The target is UPF0102 protein SAMN04488528_102349 from Clostridium, and the sequence shown may be one domain of it.

Target sequence: MKQHFNKSIGFYGESLACTILKSNGYKLLERNFSCKFGEIDIIALKDHILCFIEVKTRTSSKYGFPCESINYYKQKKLGRLAQFYVIKKGLTNHFLRFDALEIFLNSIDNNYDFNLIENAIYF

Starting binder, a minibinder of 65 residues: EDDYFSEEELEILEKTFERLSKRARRIRRRAGRGSGKESERLRQQLRFLEFFFPFFEPEIREEEE

A model of the two together, with the target as the first chain:
Amino acid sequence: MKQHFNKSIGFYGESLACTILKSNGYKLLERNFSCKFGEIDIIALKDHILCFIEVKTRTSSKYGFPCESINYYKQKKLGRLAQFYVIKKGLTNHFLRFDALEIFLNSIDNNYDFNLIENAIYF
Amino acid sequence: EDDYFSEEELEILEKTFERLSKRARRIRRRAGRGSGKESERLRQQLRFLEFFFPFFEPEIREEEE
């Protein structure tokens, strides 16, 4: 029951994420991309930058924790995934970026808020 | 260690890293004299380049400025 509920919210959150990103100038290239180095929710282009985007959907909190809390090991795997994608698609002339999208769903109605974080990895 | 790129793929990554690094440094020098939002964004792009291509140590990149 809880697992089914969370799966349905996940699908809705992913669909909503695509809509939000398109409205914010992203041209979507991939959804749920997976390879031997890991997975990423969305890959898109914005302003000639190849963006790798994590999406997090929440149902109970108005204030989520910052997405830039991604740990070092996940960041390292993301780097390798990005290298793989660049080679695979021949996208060798774009700067790269990691972005994060938080979506806050109101479980009582279909309203939502979001927080789009460009450059969500700081060194 | 066995989940890597072929020698040909590594060459592509190295050339990509070098090209983008030179471009970012050129842009950063221009933007470094300006202190606006675009300058900060470009500096972050250089740091992301180092993050996304950690296998190519940039001794030449840093010293060619």

Nothing here was measured in a laboratory: the structures are computed, and each effect is called from how a structure prediction model scores the interface.

The first step makes one mutation, L20->F, in the binder's first helix. It is predicted to destabilize the complex relative to the parent sequence, which is kept. The model places neither version reliably against the target, so there are no trustworthy contacts to compare. Leucine and phenylalanine are both greasy, and the cause of the loss stays open.

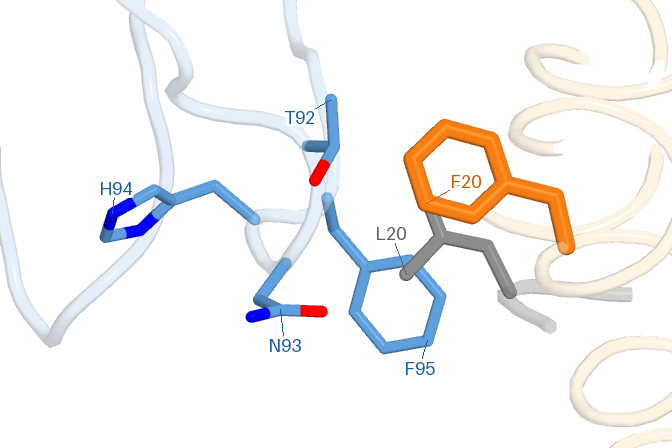
Binder mutation L20->F, with the old side chain in gray, the new one in orange and target residues T92, N93, H94 and F95 in blue. Each close-up shows one of several predicted models, with close polar atoms joined by dashes; a bond that most other predictions lack is treated as absent in the text.

The next step moves to the second helix with Q45->M, again a single mutation. Predicted affinity decreases, and the parent sequence remains the starting one. Methionine is about as long as glutamine but lacks its polar amide, so the loss of polarity may matter. With no dependable placement before or after, the contacts cannot test that idea.

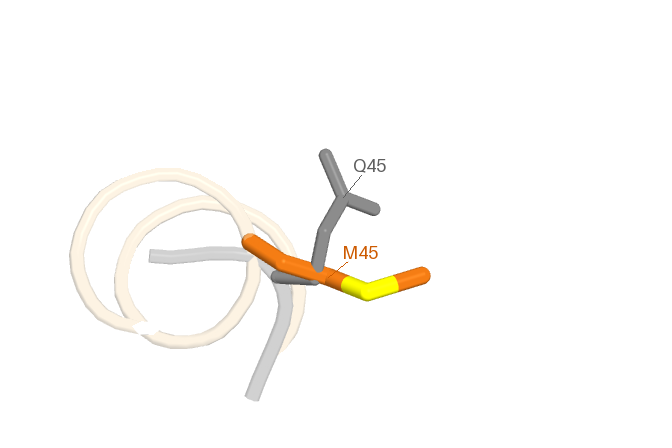
Binder mutation Q45->M, with the old binder laid onto the new pose and no target residue close enough to be drawn.

Four mutations now arrive together: Y4->S in the loop at the start of the chain, L20->W in the first helix, and R41->Q and Q45->N in the second. The complex is expected to be about as stable as before, and the parent sequence does not change. The model still finds no settled placement, so a helpful mutation and a harmful one could be cancelling out unseen.

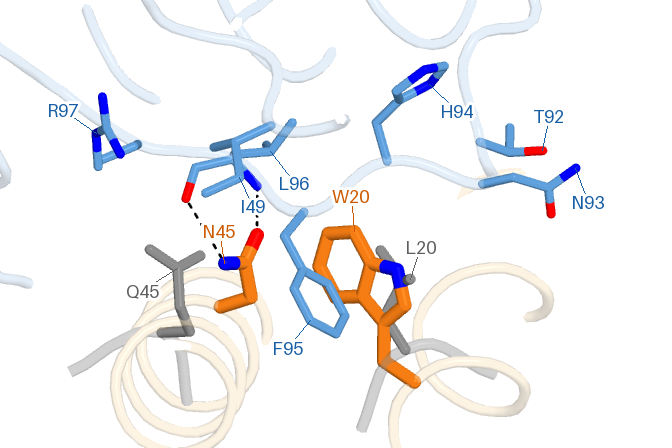
Binder mutations L20->W and Q45->N near target residues I49, T92, N93, H94, F95, L96 and R97.

This step combines D3->P and Y4->S in the opening loop with T16->V and R19->K in the first helix. Together they are predicted to stabilize the complex, and the four-fold mutant becomes the parent sequence. The model now settles on a placement. P3 rests against the target's K36 and F37, the backbone of S4 hydrogen-bonds to K36, V16 lies against T92, and K19 hydrogen-bonds to T92 and N93. Replacing a charged aspartate with greasy proline probably suits the ring of F37, though the gain belongs to the group.

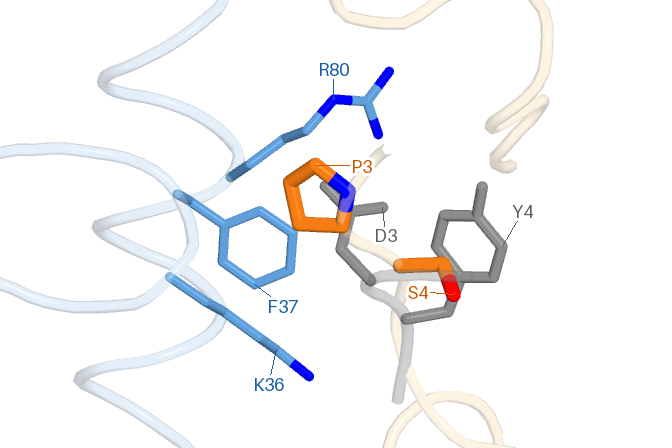
Binder mutations D3->P and Y4->S beside target residues K36, F37 and R80.

From that parent, the mutations are E9->D and L20->V in the first helix, with E64->Q and E65->K in the tail. The set is expected to hurt binding, so the parent sequence stands. There, E9 forms a salt bridge with the target's K36 and touches I87, while L20 lies against H94 and F95; the two tail residues have no steady contact. In the variant the placement is no longer reliable. Aspartate keeps the negative charge but is shorter, and may not reach K36 as well.

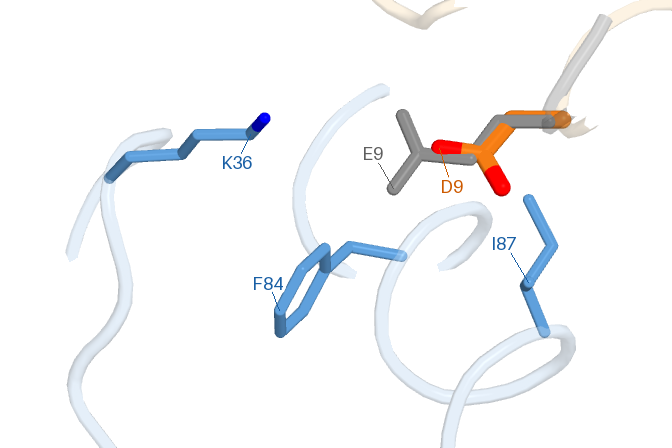
Binder mutation E9->D near target residues K36, F84 and I87.

Here P3->W in the opening loop is joined by Q45->F and R47->V in the second helix and E64->M in the tail. Predicted affinity decreases sharply, and the parent sequence is retained. In it, P3 sits on K36 and F37, Q45 on F95 and R47 on Y122, whereas E64 touches nothing steadily. The variant has no dependable placement. Three contacting side chains change size at once, which may be more than the interface can absorb.

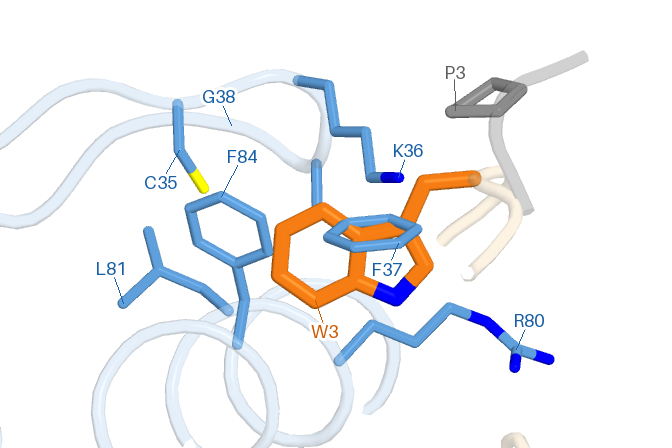
Binder mutation P3->W, laid onto the earlier design's pose, near target residues C35, K36, F37, G38, R80, L81 and F84.

The following step tries P3->R in the loop along with K19->A, L20->E and I27->F in the first helix. The combination is predicted to destabilize the complex strongly; the parent sequence carries on. All four positions make contacts there: P3 with K36 and F37, K19 by hydrogen bonds with T92 and N93, L20 with H94 and F95, and I27 with F95. None can be trusted in the variant. One likely problem is L20->E, which puts a charge where a greasy side chain met the ring of F95.

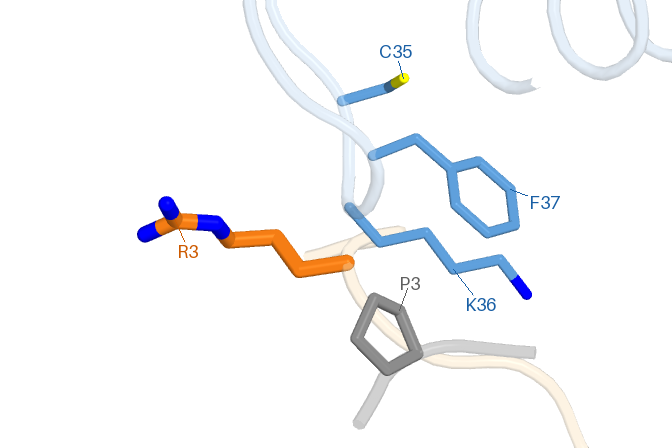
Binder mutation P3->R, laid onto the earlier design's pose, near target residues C35, K36 and F37.

Next come F5->Y in the opening loop, E9->Q and L13->F in the first helix, and E65->R at the end of the chain. The result is a large predicted loss, and the parent sequence is unchanged. In that parent, F5 is buried among the target's F37, R80, Q83, F84 and I87, with L13 close by on Q83 and I87. The variant's placement is uncertain. Glutamine is neutral, so E9->Q removes the salt bridge to K36, a plausible part of the cost.

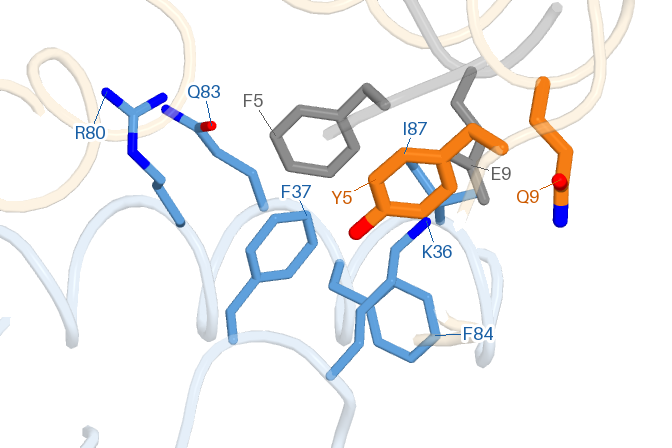
Binder mutations F5->Y and E9->Q, laid onto the earlier design's pose, near target residues K36, F37, R80, Q83, F84 and I87.

F5->L, R23->N, R47->T and F48->V are tested together, touching the loop and both helices. They are expected to hurt binding badly, leaving the parent sequence in place. There, R23 hydrogen-bonds to the backbone of N93 and lies on F95, R47 meets Y122, and F48 covers L96, R97 and N119. The variant loses a reliable placement. Leucine is greasy like phenylalanine but has no aromatic ring, so F5->L may fill the pocket around F37 and F84 less well.

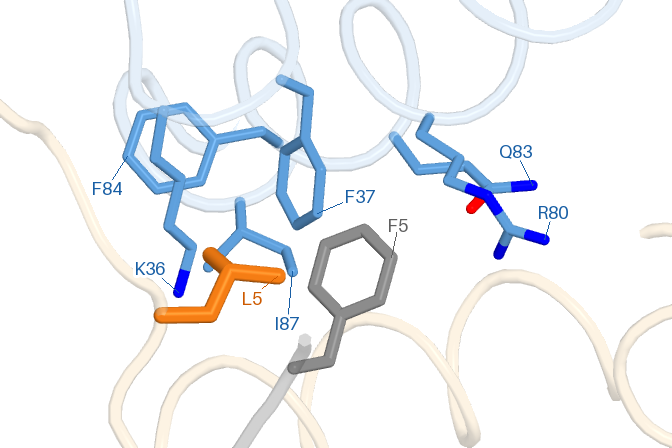
Binder mutation F5->L, laid onto the earlier design's pose, near target residues K36, F37, R80, Q83, F84 and I87.

This set holds S4->W in the loop, E9->N in the first helix, and Q44->R and Q45->F in the second. Predicted affinity decreases by a wide margin, and the parent sequence is kept. It relies on the S4 backbone's hydrogen bond to K36, the E9 salt bridge to the same lysine, and Q45 against F95; Q44 has no steady contact. No confident placement survives. Asparagine carries no charge, so it cannot replace E9's salt bridge.

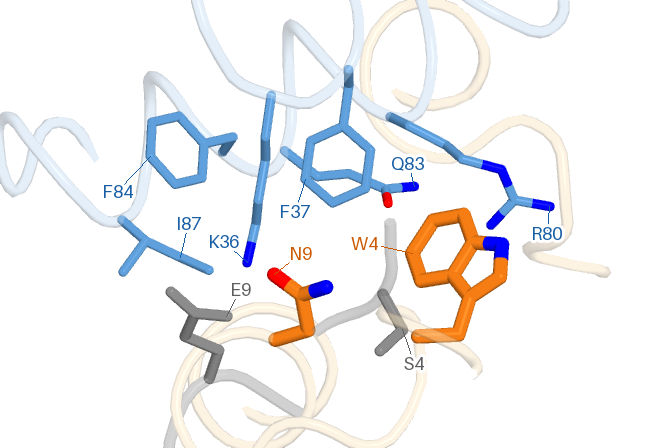
Binder mutations E9->N and S4->W, laid onto the earlier design's pose, near target residues K36, F37, R80, Q83, F84 and I87.

Two mutations make up this step: L20->W in the first helix and F55->L in the loop after the second. The pair is predicted to stabilize the complex and becomes the parent sequence. L20 touched H94 and F95; W20 keeps both, adds N93, and hydrogen-bonds to the backbone of T92. Position 55 has no steady contact either way. Tryptophan's broad ring, which can also hydrogen-bond, seems to suit this strip. The binder shifts as well: E9 gains F84, and R41 and L42 gain F95, while R23 loses its bond to N93, I27 leaves F95 and R47 leaves Y122.

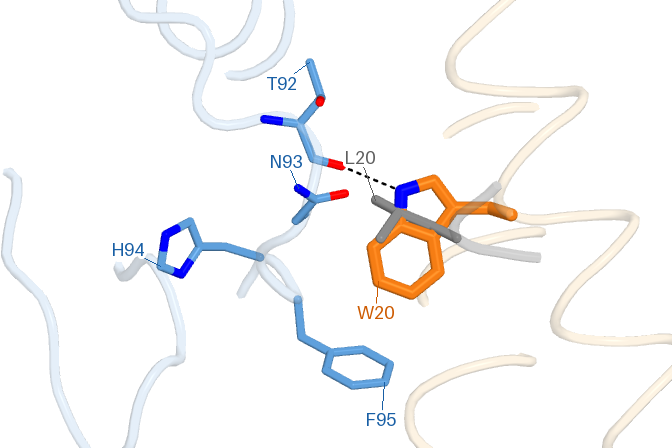
Binder mutation L20->W beside target residues T92, N93, H94 and F95.

Starting from the new parent, the step applies P3->V in the loop, R23->K in the first helix, L49->A in the second and L55->R in the loop beyond. The complex is expected to be less stable, so the parent sequence is not replaced. In it, P3 covers K36 and F37, R23 lies on F95, L49 only grazes Q83, and L55 is free of steady contact. The variant cannot be placed with confidence. Valine stays greasy and lysine stays positive, so the lost bulk at 49 or the new charge at 55 may be to blame.

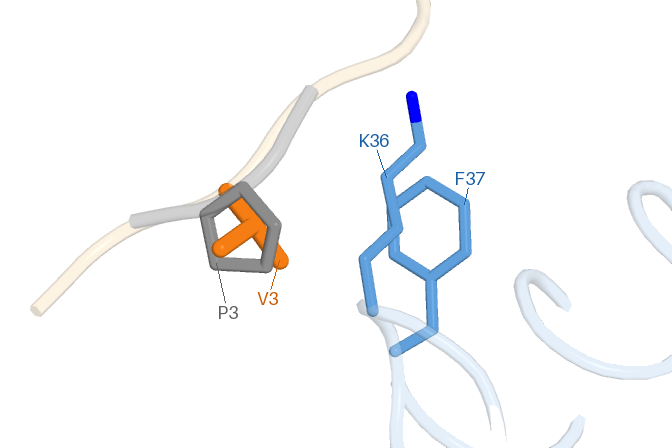
Binder mutation P3->V near target residues K36 and F37.

The mutations now are R23->M in the first helix, G34->Y in the loop between helices, and F48->V and F52->L in the second helix. Predicted affinity increases, and the combination becomes the parent sequence. M23 keeps F95 and adds H94, a sensible exchange of charge for a greasy side chain beside an aromatic ring. V48 gives up G79 and Q83 but holds L96, F98 and F123. L52 trades Q75, K76 and F123 for L96 and F98, keeps G79, and its backbone hydrogen-bonds to Q83. Y34 touches nothing steadily. I27 and L49 gain F95, while W20 loses its bond to T92. The credit is shared.

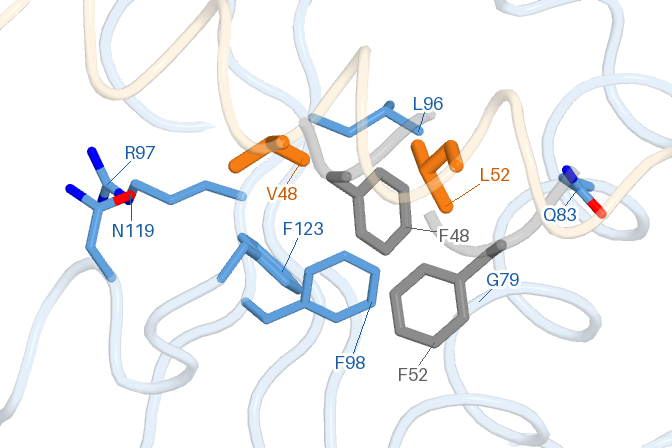
Binder mutations F48->V and F52->L, with the old binder laid onto the new pose, near target residues G79, Q83, L96, R97, F98, N119 and F123.

A single mutation follows, L52->K in the second helix. It is predicted to destabilize the complex severely, and the parent sequence remains. L52 lies against G79, L96 and F98; with lysine there, the model no longer offers a reliable placement. Since nothing else changes, the loss belongs to this mutation, probably because a positive charge is poorly suited to the greasy surface of L96 and F98.

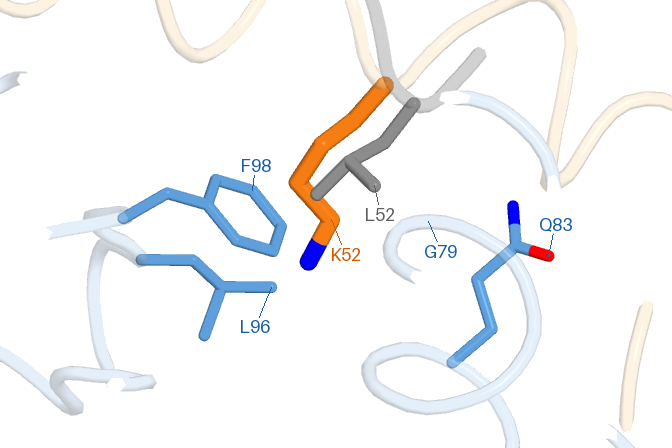
Binder mutation L52->K, laid onto the earlier design's pose, near target residues G79, Q83, L96 and F98.

K19->N in the first helix, Q45->T and F51->H in the second, and L55->E in the following loop are made together. They are expected to hurt badly, and the parent sequence stays. There, K19 hydrogen-bonds to T92 and N93, Q45 touches F95, F51 lies on Q75 and F123, and L55 meets K76 and G79. These contacts cannot be confirmed in the variant. Histidine is still aromatic but more polar than phenylalanine, which may weaken the match to F123.

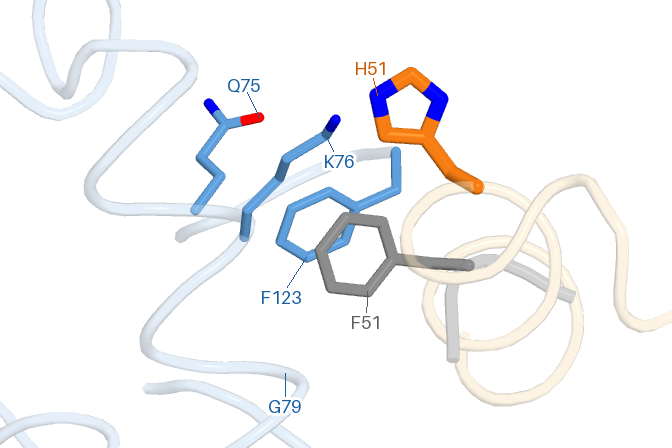
Binder mutation F51->H near target residues Q75, K76, G79 and F123.

This step pairs F5->H in the opening loop with V48->S in the second helix. The outcome is a steep fall in predicted affinity, with the parent sequence left as it was. F5 fills the space between F37, R80, Q83, F84 and I87, and V48 lies on L96, F98 and F123. Both replacements are more polar, a likely mismatch with such greasy surroundings, and the variant has no trustworthy placement. The two effects cannot be separated.

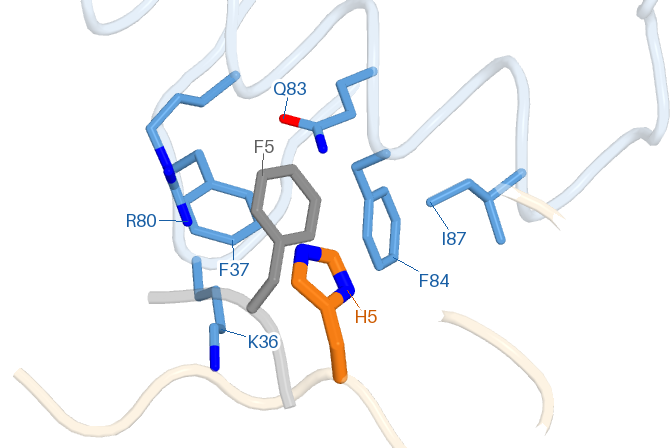
Binder mutation F5->H near target residues K36, F37, R80, Q83, F84 and I87.

L46->A, in the second helix, is tried alone. It is predicted to stabilize the complex by a large margin and enters the parent sequence. Oddly, position 46 has no steady contact with the target before or after. The changes lie elsewhere: F17 and W20 now reach Q83, E40 hydrogen-bonds to Y122, and V16 leaves T92. A smaller side chain may let the binder settle differently, but the contacts do not prove it.

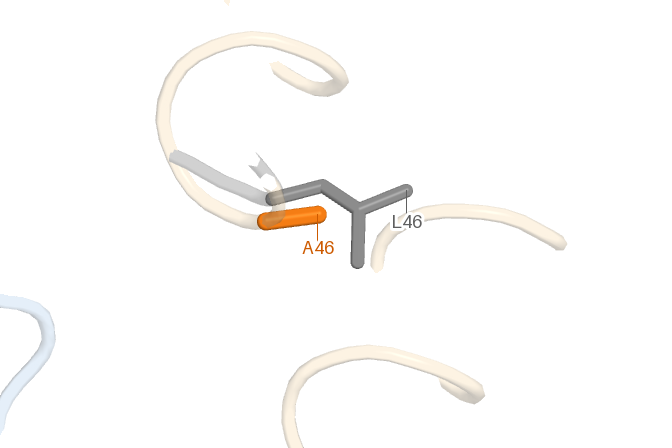
Binder mutation L46->A, with no target residue close enough to be drawn.

Two mutations come next, G32->R at the end of the first helix and E59->D in the tail. Predicted stability is essentially unchanged, and the parent sequence is kept. Neither position has a steady target contact in either version. Even the added positive charge at 32 makes little difference, presumably because it lies away from the target.

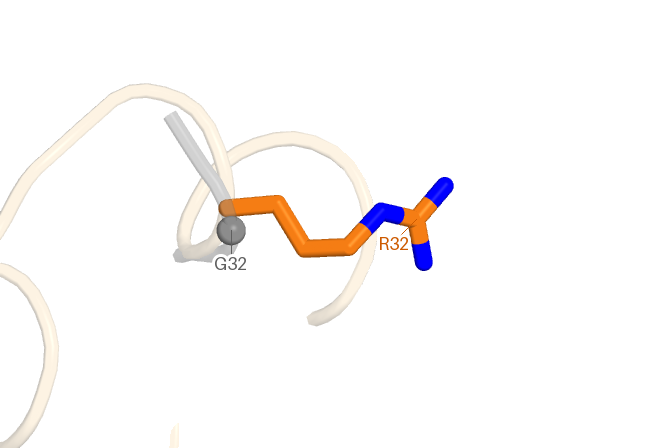
Binder mutation G32->R, with no target residue close enough to be drawn.

The step here brings P3->E and S4->P in the opening loop, M23->R in the first helix and E62->R in the tail. The set is predicted to destabilize the complex greatly, so the parent sequence holds. This time the contacts can be compared. E3 keeps K36 but loses F37, P4 keeps the backbone hydrogen bond to K36, and R23 keeps N93 and F95 but loses H94. Position 62 is idle throughout. Charged side chains at 3 and 23 probably give poorer packing than the greasy ones they replace, though so large a drop is not fully explained.

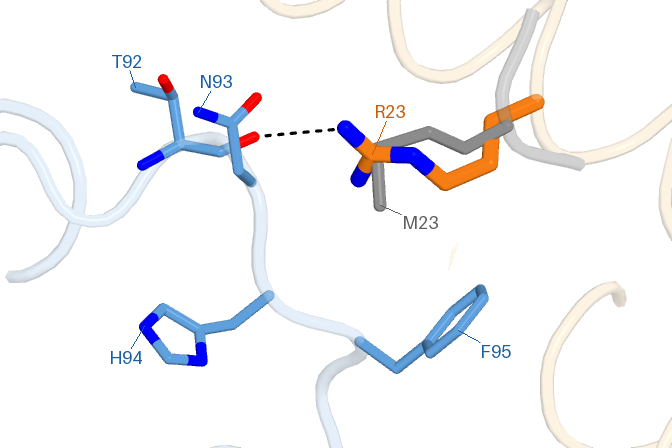
Binder mutation M23->R near target residues T92, N93, H94 and F95.

The best design overall is therefore the parent sequence that took in L46->A, predicted to be far better than the starting binder.

Final binder: EDPSFSEEELEILEKVFEKWSKMARRIRRRAGRYSGKESERLRQQARVLEFLFPLFEPEIREEEE

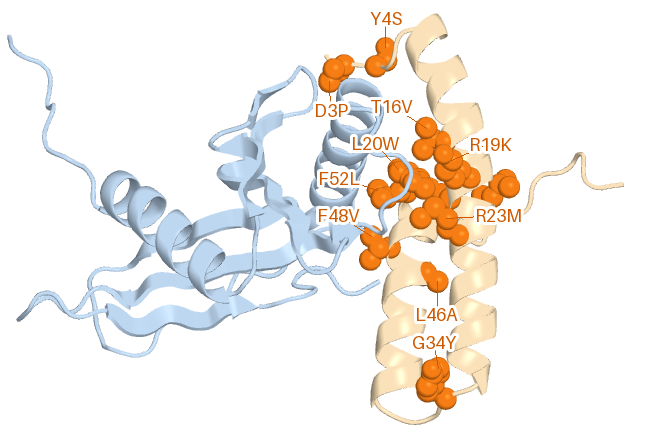
The whole final complex, with the target in pale blue, the binder in pale orange and the side chains that differ from the start as orange spheres.

The predictions favor a binder that presents greasy side chains to this target and places a few polar ones with care. In the opening loop, P3 covers K36 and F37, and F5 fills the pocket lined by F37, R80, F84 and I87; every replacement tried at either position came in a losing group. E9 should stay a glutamate, long and negative, to pair with K36, and K19 suits T92 and N93.

Along the first helix, a large aromatic is favored at 20, where tryptophan was part of a gain and phenylalanine, tried alone before the placement had settled, was not. Methionine at 23 fits beside H94 and F95. In the second helix, V48, F51 and L52 supply the greasy surface for L96, F98 and F123, and Q45 is best left alone. R47 reaches Y122 and F123, and its replacements appeared only in losing groups. Alanine at 46 earns its place without touching the target.

The clearest thing to avoid is a charge at 52, the one such loss seen in isolation. Polar replacements at 5 and 48, and charged ones at 3, 20 and 23, also look unwise, but they were tested in company, so those warnings are weaker.